Mutational analysis of a minibinder designed against Nocardia VapC5

Target, the ribonuclease VapC5 from Nocardia (possibly a single domain of it): MTEPDNSFRHQAGLLDTCVCIDLPLIEEAALPIELRISTVTLAELGLGTAMAATAEELAIRTERLLEFEHAFDALPFSSTAARRFTSMSKLVVAAKRNPKPRRMDLMIAAIASANDLPLFTRNPDDFKGLEALLTVVAV

Starting binder, 76 residues: DETFIELFERVLEKLIEVAEDIAENHKEVGEIFIEFIKDKLEEFLRDIPKSLSEEERKRLESLVESFFEKLEEIAQ

Structure prediction before any mutation:
Amino acid sequence: MTEPDNSFRHQAGLLDTCVCIDLPLIEEAALPIELRISTVTLAELGLGTAMAATAEELAIRTERLLEFEHAFDALPFSSTAARRFTSMSKLVVAAKRNPKPRRMDLMIAAIASANDLPLFTRNPDDFKGLEALLTVVAV
Amino acid sequence: DETFIELFERVLEKLIEVAEDIAENHKEVGEIFIEFIKDKLEEFLRDIPKSLSEEERKRLESLVESFFEKLEEIAQ
Repeated sequence: MTEPDNSFRHQAGLLDTCVCIDLPLIEEAALPIELRISTVTLAELGLGTAMAATAEELAIRTERLLEFEHAFDALPFSSTAARRFTSMSKLVVAAKRNPKPRRMDLMIAAIASANDLPLFTRNPDDFKGLEALLTVVAV
Repeated sequence: DETFIELFERVLEKLIEVAEDIAENHKEVGEIFIEFIKDKLEEFLRDIPKSLSEEERKRLESLVESFFEKLEEIAQ
């Protein structure tokens, strides 16, 4: 008996950067009970903030970034994550796919795998082939 | 009230922390991350917001140059 999902929600999950950006648009029921983010996602959000077109936009985005950092204890790119990244890169190459355009995504996936967390993403196809190392949840 | 430059500098400081952490655990992955950041910021420098004063633009450029030096030290 593989039930039940209980309207199943994962106890915890790592959000990729796209999910963080779209967070207000995603129904709570589709999300894990505990939201986690990685330091790589914080860096990507920071880069997007730094590339703001106006000073006003930069100020708004920076304030949001700091609120996000305070709301989450971001998970680092650990030595375990580094080993998972290497394994995932090998799986991508073995599947005859180029890992280069997915390098940031693979860093985030490696952090999720290192912490035994499902990865919540808007782009599940980006992680196809990694099922041995990673649970992917599409939102 | 924080200025544009102060907010930008705080973002750069966070990026340094992440780069250091990645590179400490995996030198090659750290280099990949650093190259990504450098590429994005070089793109930004080509189109710096026009609402900034000339003095602010010079400070911004100086901050990014200092930041690139720090990234190179991490990548060595």

The site is a largely helical surface of the target. In the starting design, helix 1 of the binder runs from target L58 and T62, past A43 and T39, to the loop at F77–S79. After a turn at binder H26, helix 2 returns across target F85, M107, M104 and L47 toward A50 and M51. All structures and binding outcomes here are computed, and none has been measured. Each mutant is built on, and compared with, the best design so far, called the current lead, which at first is the starting binder.

Mutant 1. The I22→V variant of the binder is predicted to lose affinity. I22, late in helix 1, rests against the ring of target F77. Valine keeps the branched shape but is one carbon shorter, and the mutant cannot be placed on the target with confidence. The missing carbon may be needed to fill the space beside F77, though no reliable structure is available to confirm this. The mutation is not kept.

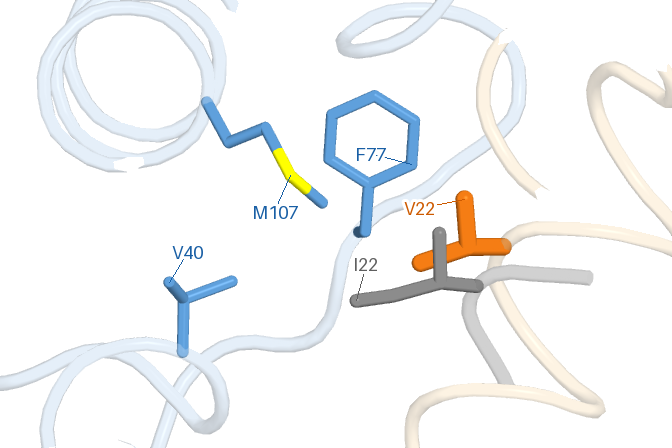
I22→V near target V40, F77 and M107, with the old side chain in gray, the new one in orange and target residues in blue. In every panel, a dashed line is a polar contact in that particular model; the discussion ignores those that don't recur across predictions.

Mutant 2. Once H26→V is in the sequence, affinity is expected to be about unchanged. In the turn between the helices, H26 touches target A82 and hydrogen-bonds to T86. Valine cannot form that bond, but it stays against A82 and adds contact with F77. A polar interaction seems to be traded for a nonpolar one of similar worth, and the current lead keeps H26.

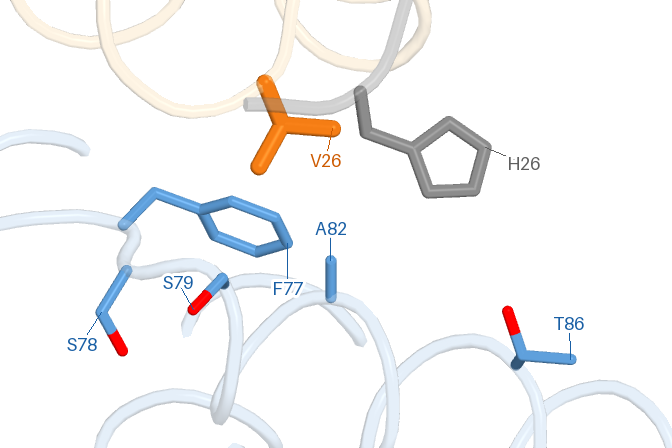
H26→V with target F77, S78, S79, A82 and T86.

Mutant 3. With K14→I + L15→A, predicted binding goes up. Both positions lie midway along helix 1. K14 forms a salt bridge with target E69, whereas isoleucine makes only nonpolar contact with that residue. L15 lies against target A43 and L47, while alanine just grazes A43. Elsewhere, binder F36 gains contact with target E44. Exposed salt bridges often contribute little, so a hydrophobic side chain may serve better at position 14, but the two mutations cannot be credited separately. Both enter the current lead.

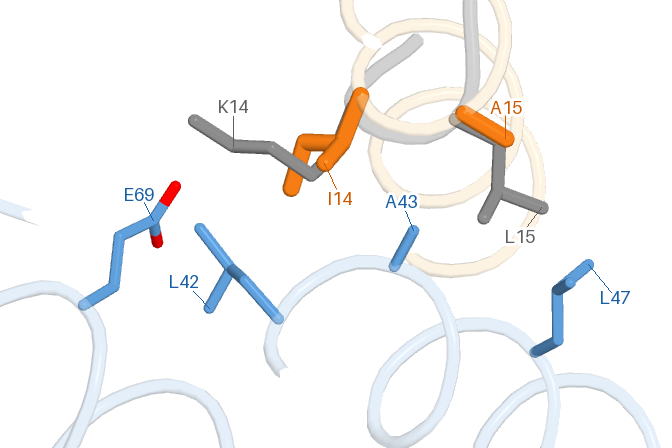
K14→I + L15→A with target L42, A43, L47 and E69.

Mutant 4. Carrying R10→Q + I22→W, the binder forms a modelled interaction far weaker than that of the current lead. R10, in helix 1, lies along target L66 and pairs with E69, and I22 meets F77. The mutant has no dependable placement on the target. Glutamine removes the charge needed for the salt bridge, and tryptophan may be too bulky for the space beside F77. Either could be responsible, and both are discarded.

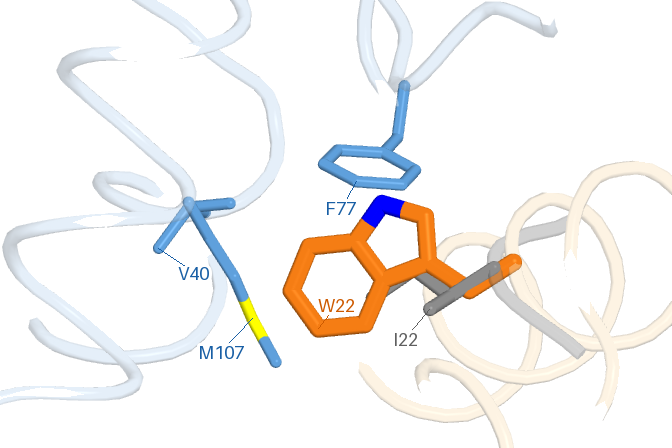
I22→W with target V40, F77 and M107.

Mutant 5. Swapped into the current lead, D21→E is predicted to boost binding to the target. D21, in helix 1, makes only glancing contact with target F77. Glutamate hydrogen-bonds to T39 and to the backbone of F77, and it lies against T39 and P76. Since the charge is the same, the gain probably comes from reach: an extra methylene brings the carboxylate to donors that aspartate falls short of. E21 is carried forward.

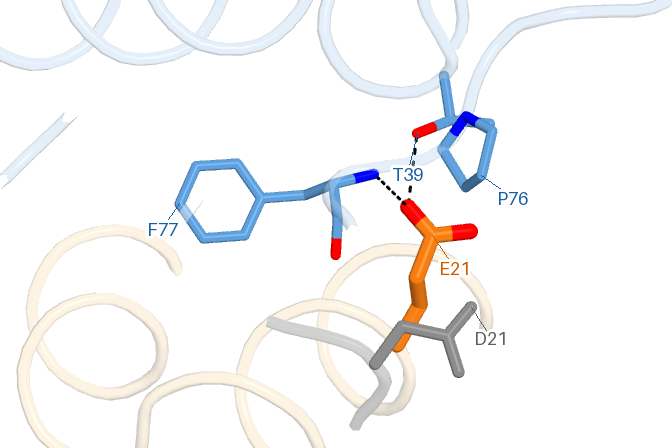
D21→E with target T39, P76 and F77.

Mutant 6. The F33→H variant suffers a large loss of predicted affinity. F33 projects from helix 2 into a hydrophobic patch formed by target A43, M104 and M107. With histidine there, no reliable bound arrangement emerges. Its ring is smaller and polar, and burying its nitrogens among methyl groups and methionines is likely to be costly. F33 stays.

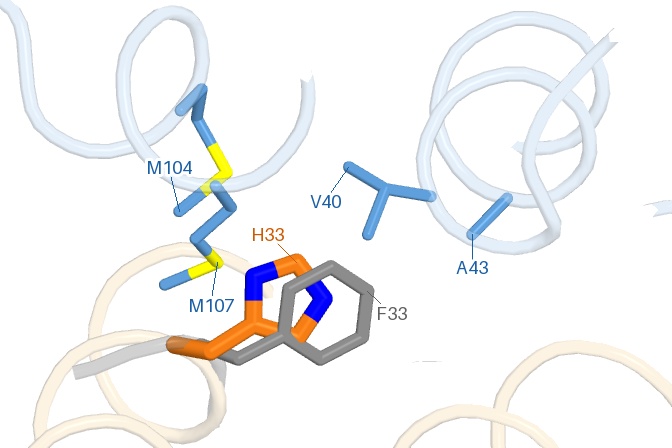
F33→H, with the mutant laid onto the earlier design's pose, beside target V40, A43, M104 and M107.

Mutant 7. Once F33→V is in place, computed affinity is much lower. Valine retains contact with target M107 but no longer reaches A43 or M104. Helix 1 also sits differently: binder V11 and L12 meet target A50, and A15 meets A43, while E21 loses its nonpolar contact with T39 and its hydrogen bond to the F77 backbone. Taken with the histidine mutant, this suggests that position 33 needs both bulk and nonpolar character. The mutation is dropped.

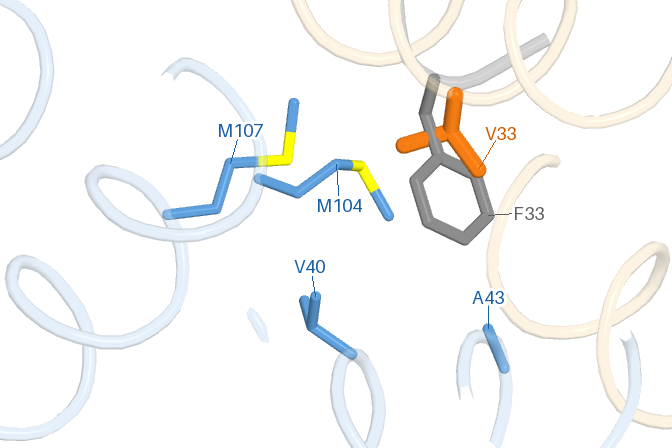
F33→V with target V40, A43, M104 and M107.

Mutant 8. With I37→V + F44→A, predicted binding stays roughly where it is. Both mutations shrink side chains in helix 2. Valine touches target L47 as I37 does, and binder L41 now joins it there. Alanine keeps the contact that F44 makes with target A50 but loses M51. That a whole ring can go at so little net cost suggests that position 44 is peripheral, although the L41 contact may compensate. Neither mutation is adopted.

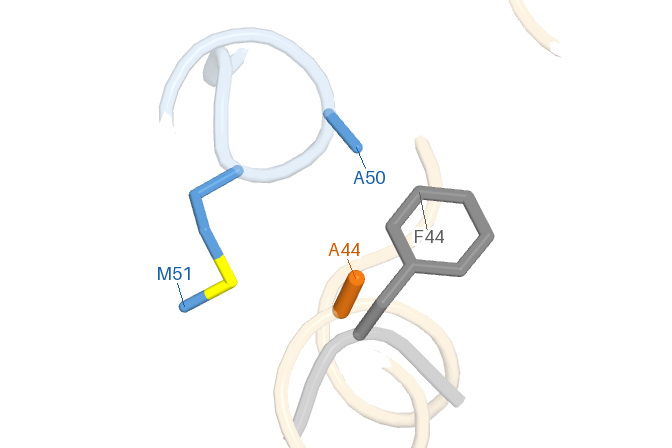
F44→A with target A50 and M51.

Mutant 9. Carrying I32→L + I48→Q, the binder is modelled to engage the target about as strongly as the current lead does. I32, in helix 2, lies against target R103 and M107. Leucine keeps R103 and exchanges M107 for F85, and binder E35 gains a salt bridge with target K100. Position 48, in the loop after helix 2, has no consistent target contact as either residue. The mutations may each be neutral or may offset one another, and the current lead is unchanged.

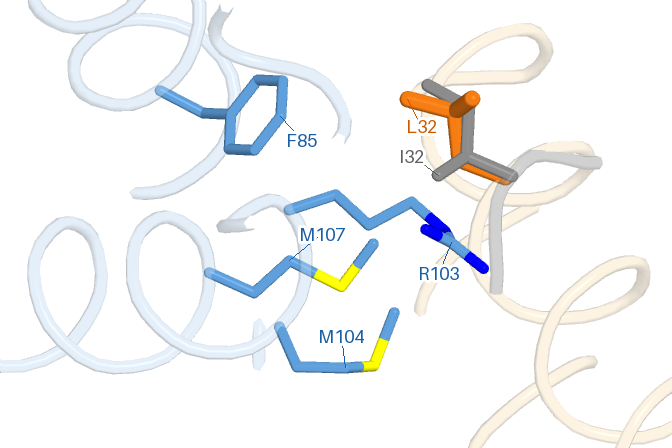
I32→L with target F85, R103, M104 and M107.

Mutant 10. Introduced into the current lead, I32→K + F36→R is predicted to impair binding severely. These residues sit a turn apart on helix 2, I32 against target R103 and M107, and F36 against E44, L47 and M104. The mutant's position on the target is left uncertain. Two positive charges now face a largely hydrophobic surface close to R103, so poor burial and repulsion are both plausible, even with E44 nearby. The pair is rejected, with the share of each unknown.

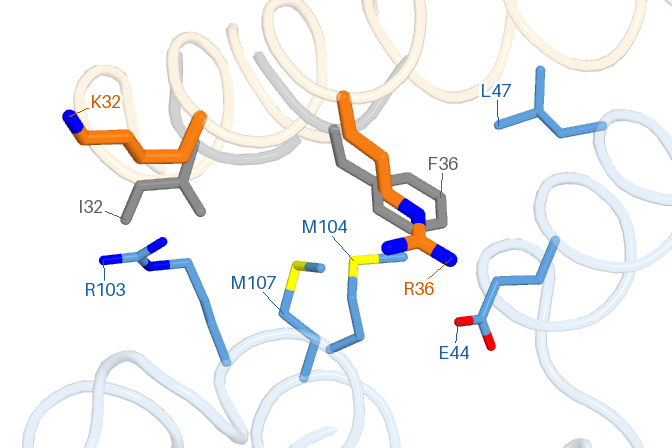
I32→K + F36→R with target E44, L47, R103, M104 and M107.

Mutant 11. The E21→I + F44→L variant is expected to lose a great deal of affinity. Isoleucine cannot make the hydrogen bonds from E21 to target T39 and the F77 backbone, and it merely brushes F77. Leucine likewise only skims A50 and M51, on which F44 rests. Because position 44 tolerates alanine in mutant 8, the loss of E21 is the likelier cause, though it is not tested alone. Neither mutation is retained.

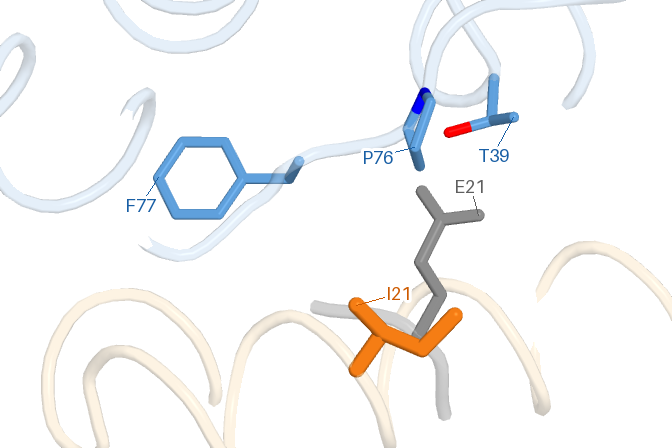
E21→I with target T39, P76 and F77.

Mutant 12. Once A15→L + V29→I + F36→Y are in the sequence, predicted affinity is higher. Position 15 regains its original leucine, which contacts target A43, whereas the alanine touches L47 in the current lead. At the start of helix 2, isoleucine keeps the contacts of V29 with target F77, F85 and M107 and extends to A82. Tyrosine holds M104 but gives up the contacts of F36 with E44 and L47, while binder L41 moves against L47. Fuller hydrophobic packing is a reasonable explanation, but no one mutation can be singled out. All three pass into the current lead.

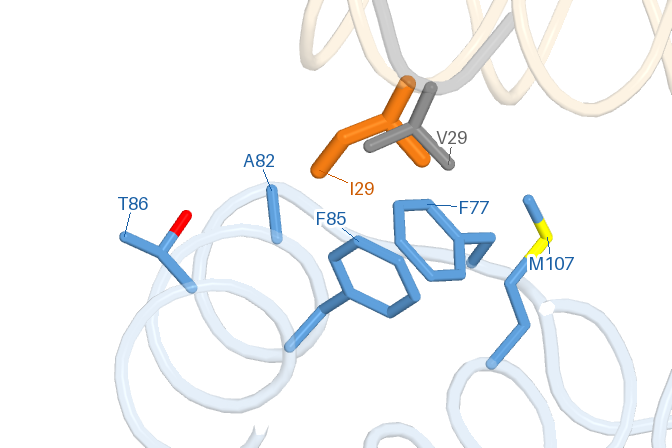
V29→I with target F77, A82, F85, T86 and M107.

Mutant 13. With I22→L + F44→Y + P49→S, modelled binding falls sharply. Leucine still meets target F77. Tyrosine keeps A50 and M51 and adds hydrogen bonds to the backbone of A50 and A52. In the loop, serine loses the contact of P49 with target A53, which binder I48 takes up. Elsewhere, binder F33 loses M107. These contacts do not readily explain so large a drop, although an altered shape at position 22 or a looser loop without proline could contribute. The set is discarded.

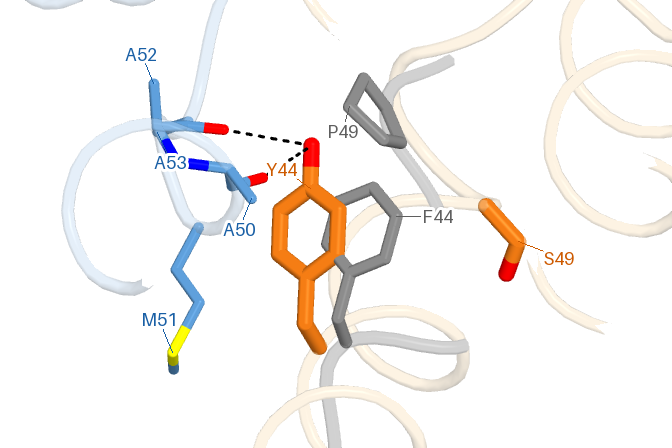
F44→Y + P49→S with target A50, M51, A52 and A53.

Mutant 14. Carrying E21→F + F44→M, the binder has a much weaker predicted interaction than the current lead. Methionine preserves the contacts of F44 with target A50 and M51. Phenylalanine lies against P76 and F77 but offers none of the hydrogen bonds of E21, and binder N25 also loses its bond to the F77 backbone. Target M107 gains contact with binder I22 and loses I32. As in mutant 11, nonpolar contact at position 21 appears to be a poor substitute for hydrogen bonding. E21 and F44 remain.

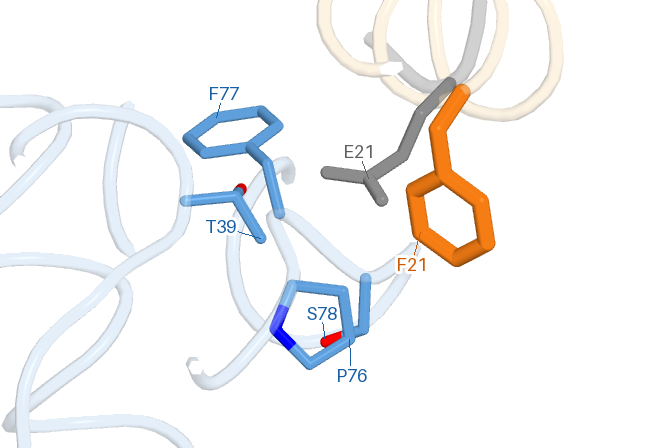
E21→F with target T39, P76, F77 and S78.

Mutant 15. Placed alone in the current lead, I32→L boosts computed binding. Here I32 touches target F85, R103 and M107. Leucine keeps F85, leaves M107 and reaches K100, and a hydrogen bond involving backbone now links it to R103. Binder E35 gains a salt bridge with K100, and Y36 comes against R103, so helix 2 appears better seated along this basic stretch. The neutral result of mutant 9 may reflect the accompanying I48→Q or the absence of the mutations from mutant 12. L32 is carried forward.

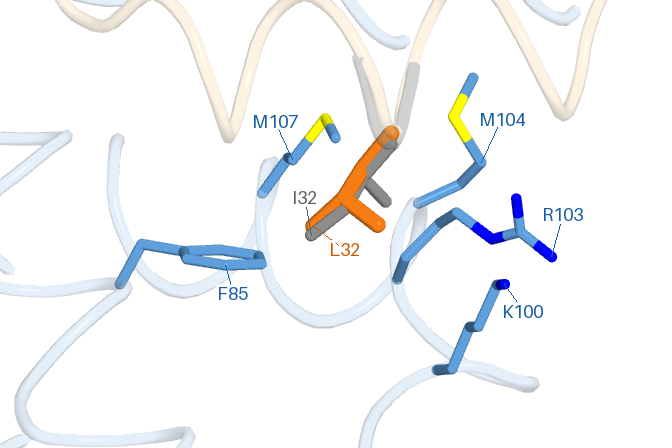
I32→L with target F85, K100, R103, M104 and M107.

Mutant 16. The F44→Y variant is predicted to keep about the same affinity. Both rings rest on target M51, and the hydroxyl does not form the backbone hydrogen bonds seen in mutant 13. This again suggests a permissive position at the edge of the interface, and it points to I22→L or P49→S as the likelier source of that earlier loss. The current lead keeps F44.

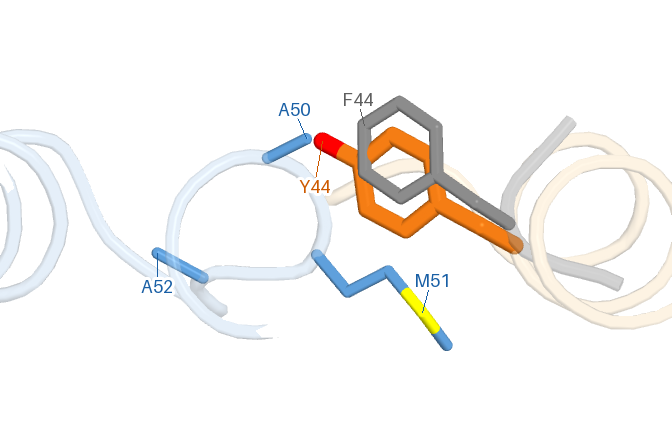
F44→Y with target A50, M51 and A52.

Mutant 17. Once R10→V + E35→K are present, expected affinity is far lower. Valine touches target L66 but forfeits the salt bridge from R10 to E69. E35 pairs with target K100 and R103, whereas lysine has no lasting contact and is probably repelled by them. Binder N25 also loses S79, and L32 loses F85, while new contacts of V11 with target A50 and I22 with M107 evidently do not compensate. Charge pairing is removed from both helices at once, so the loss cannot be apportioned. Neither mutation is kept.

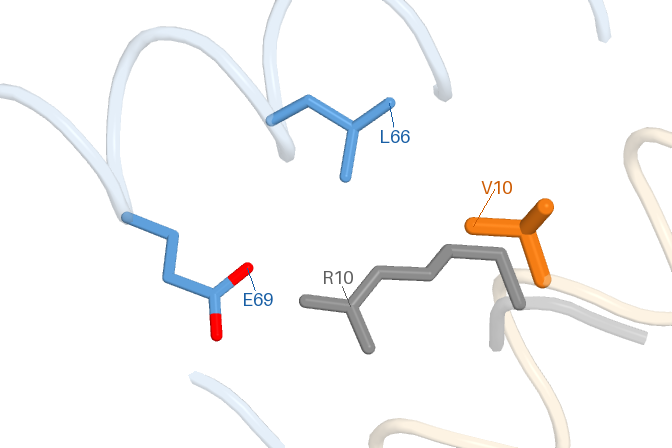
R10→V with target L66 and E69.

The best design overall is mutant 15, which differs from the starting binder by K14→I + D21→E + V29→I + I32→L + F36→Y. It is predicted to bind far better than the starting design, and its interface is modelled with confidence.

Final binder: DETFIELFERVLEILIEVAEEIAENHKEIGELFIEYIKDKLEEFLRDIPKSLSEEERKRLESLVESFFEKLEEIAQ

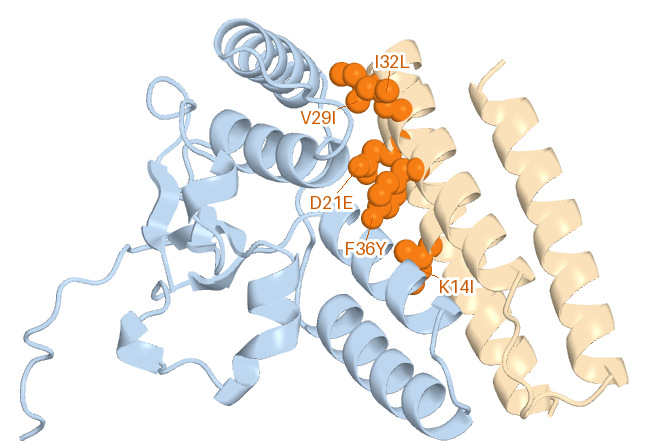
The final complex, with the target in pale blue, the binder in pale orange and side chains that differ from the start as orange spheres.

The predictions favor a binder with a closely fitted hydrophobic center. Position 33 wants a large nonpolar ring, such as phenylalanine, against target A43, M104 and M107. Isoleucine is preferred at 22, beside F77, and leucine at 32, against F85 and K100. The favored design also has I14 against target L42 and L65, I29 against F77, A82, F85 and M107, and Y36 against L47, R103 and M104, although each of these arrives together with other mutations.

Around that center, the predictions favor polar groups with suitable reach and charge. The clearest case is glutamate at 21, hydrogen-bonded to target T39 and the F77 backbone, alongside N25 on the same target loop. R10 facing target E69 and E35 facing K100 and R103 are also worth keeping, on the evidence of combined mutants only. Positions 26, 37 and 44 appear more tolerant. The changes to avoid are a small or polar residue at 33, a shorter or nonpolar one at 21, and probably any reshaping at 22 or positive charge at 32, 35 and 36, near the target's own basic residues.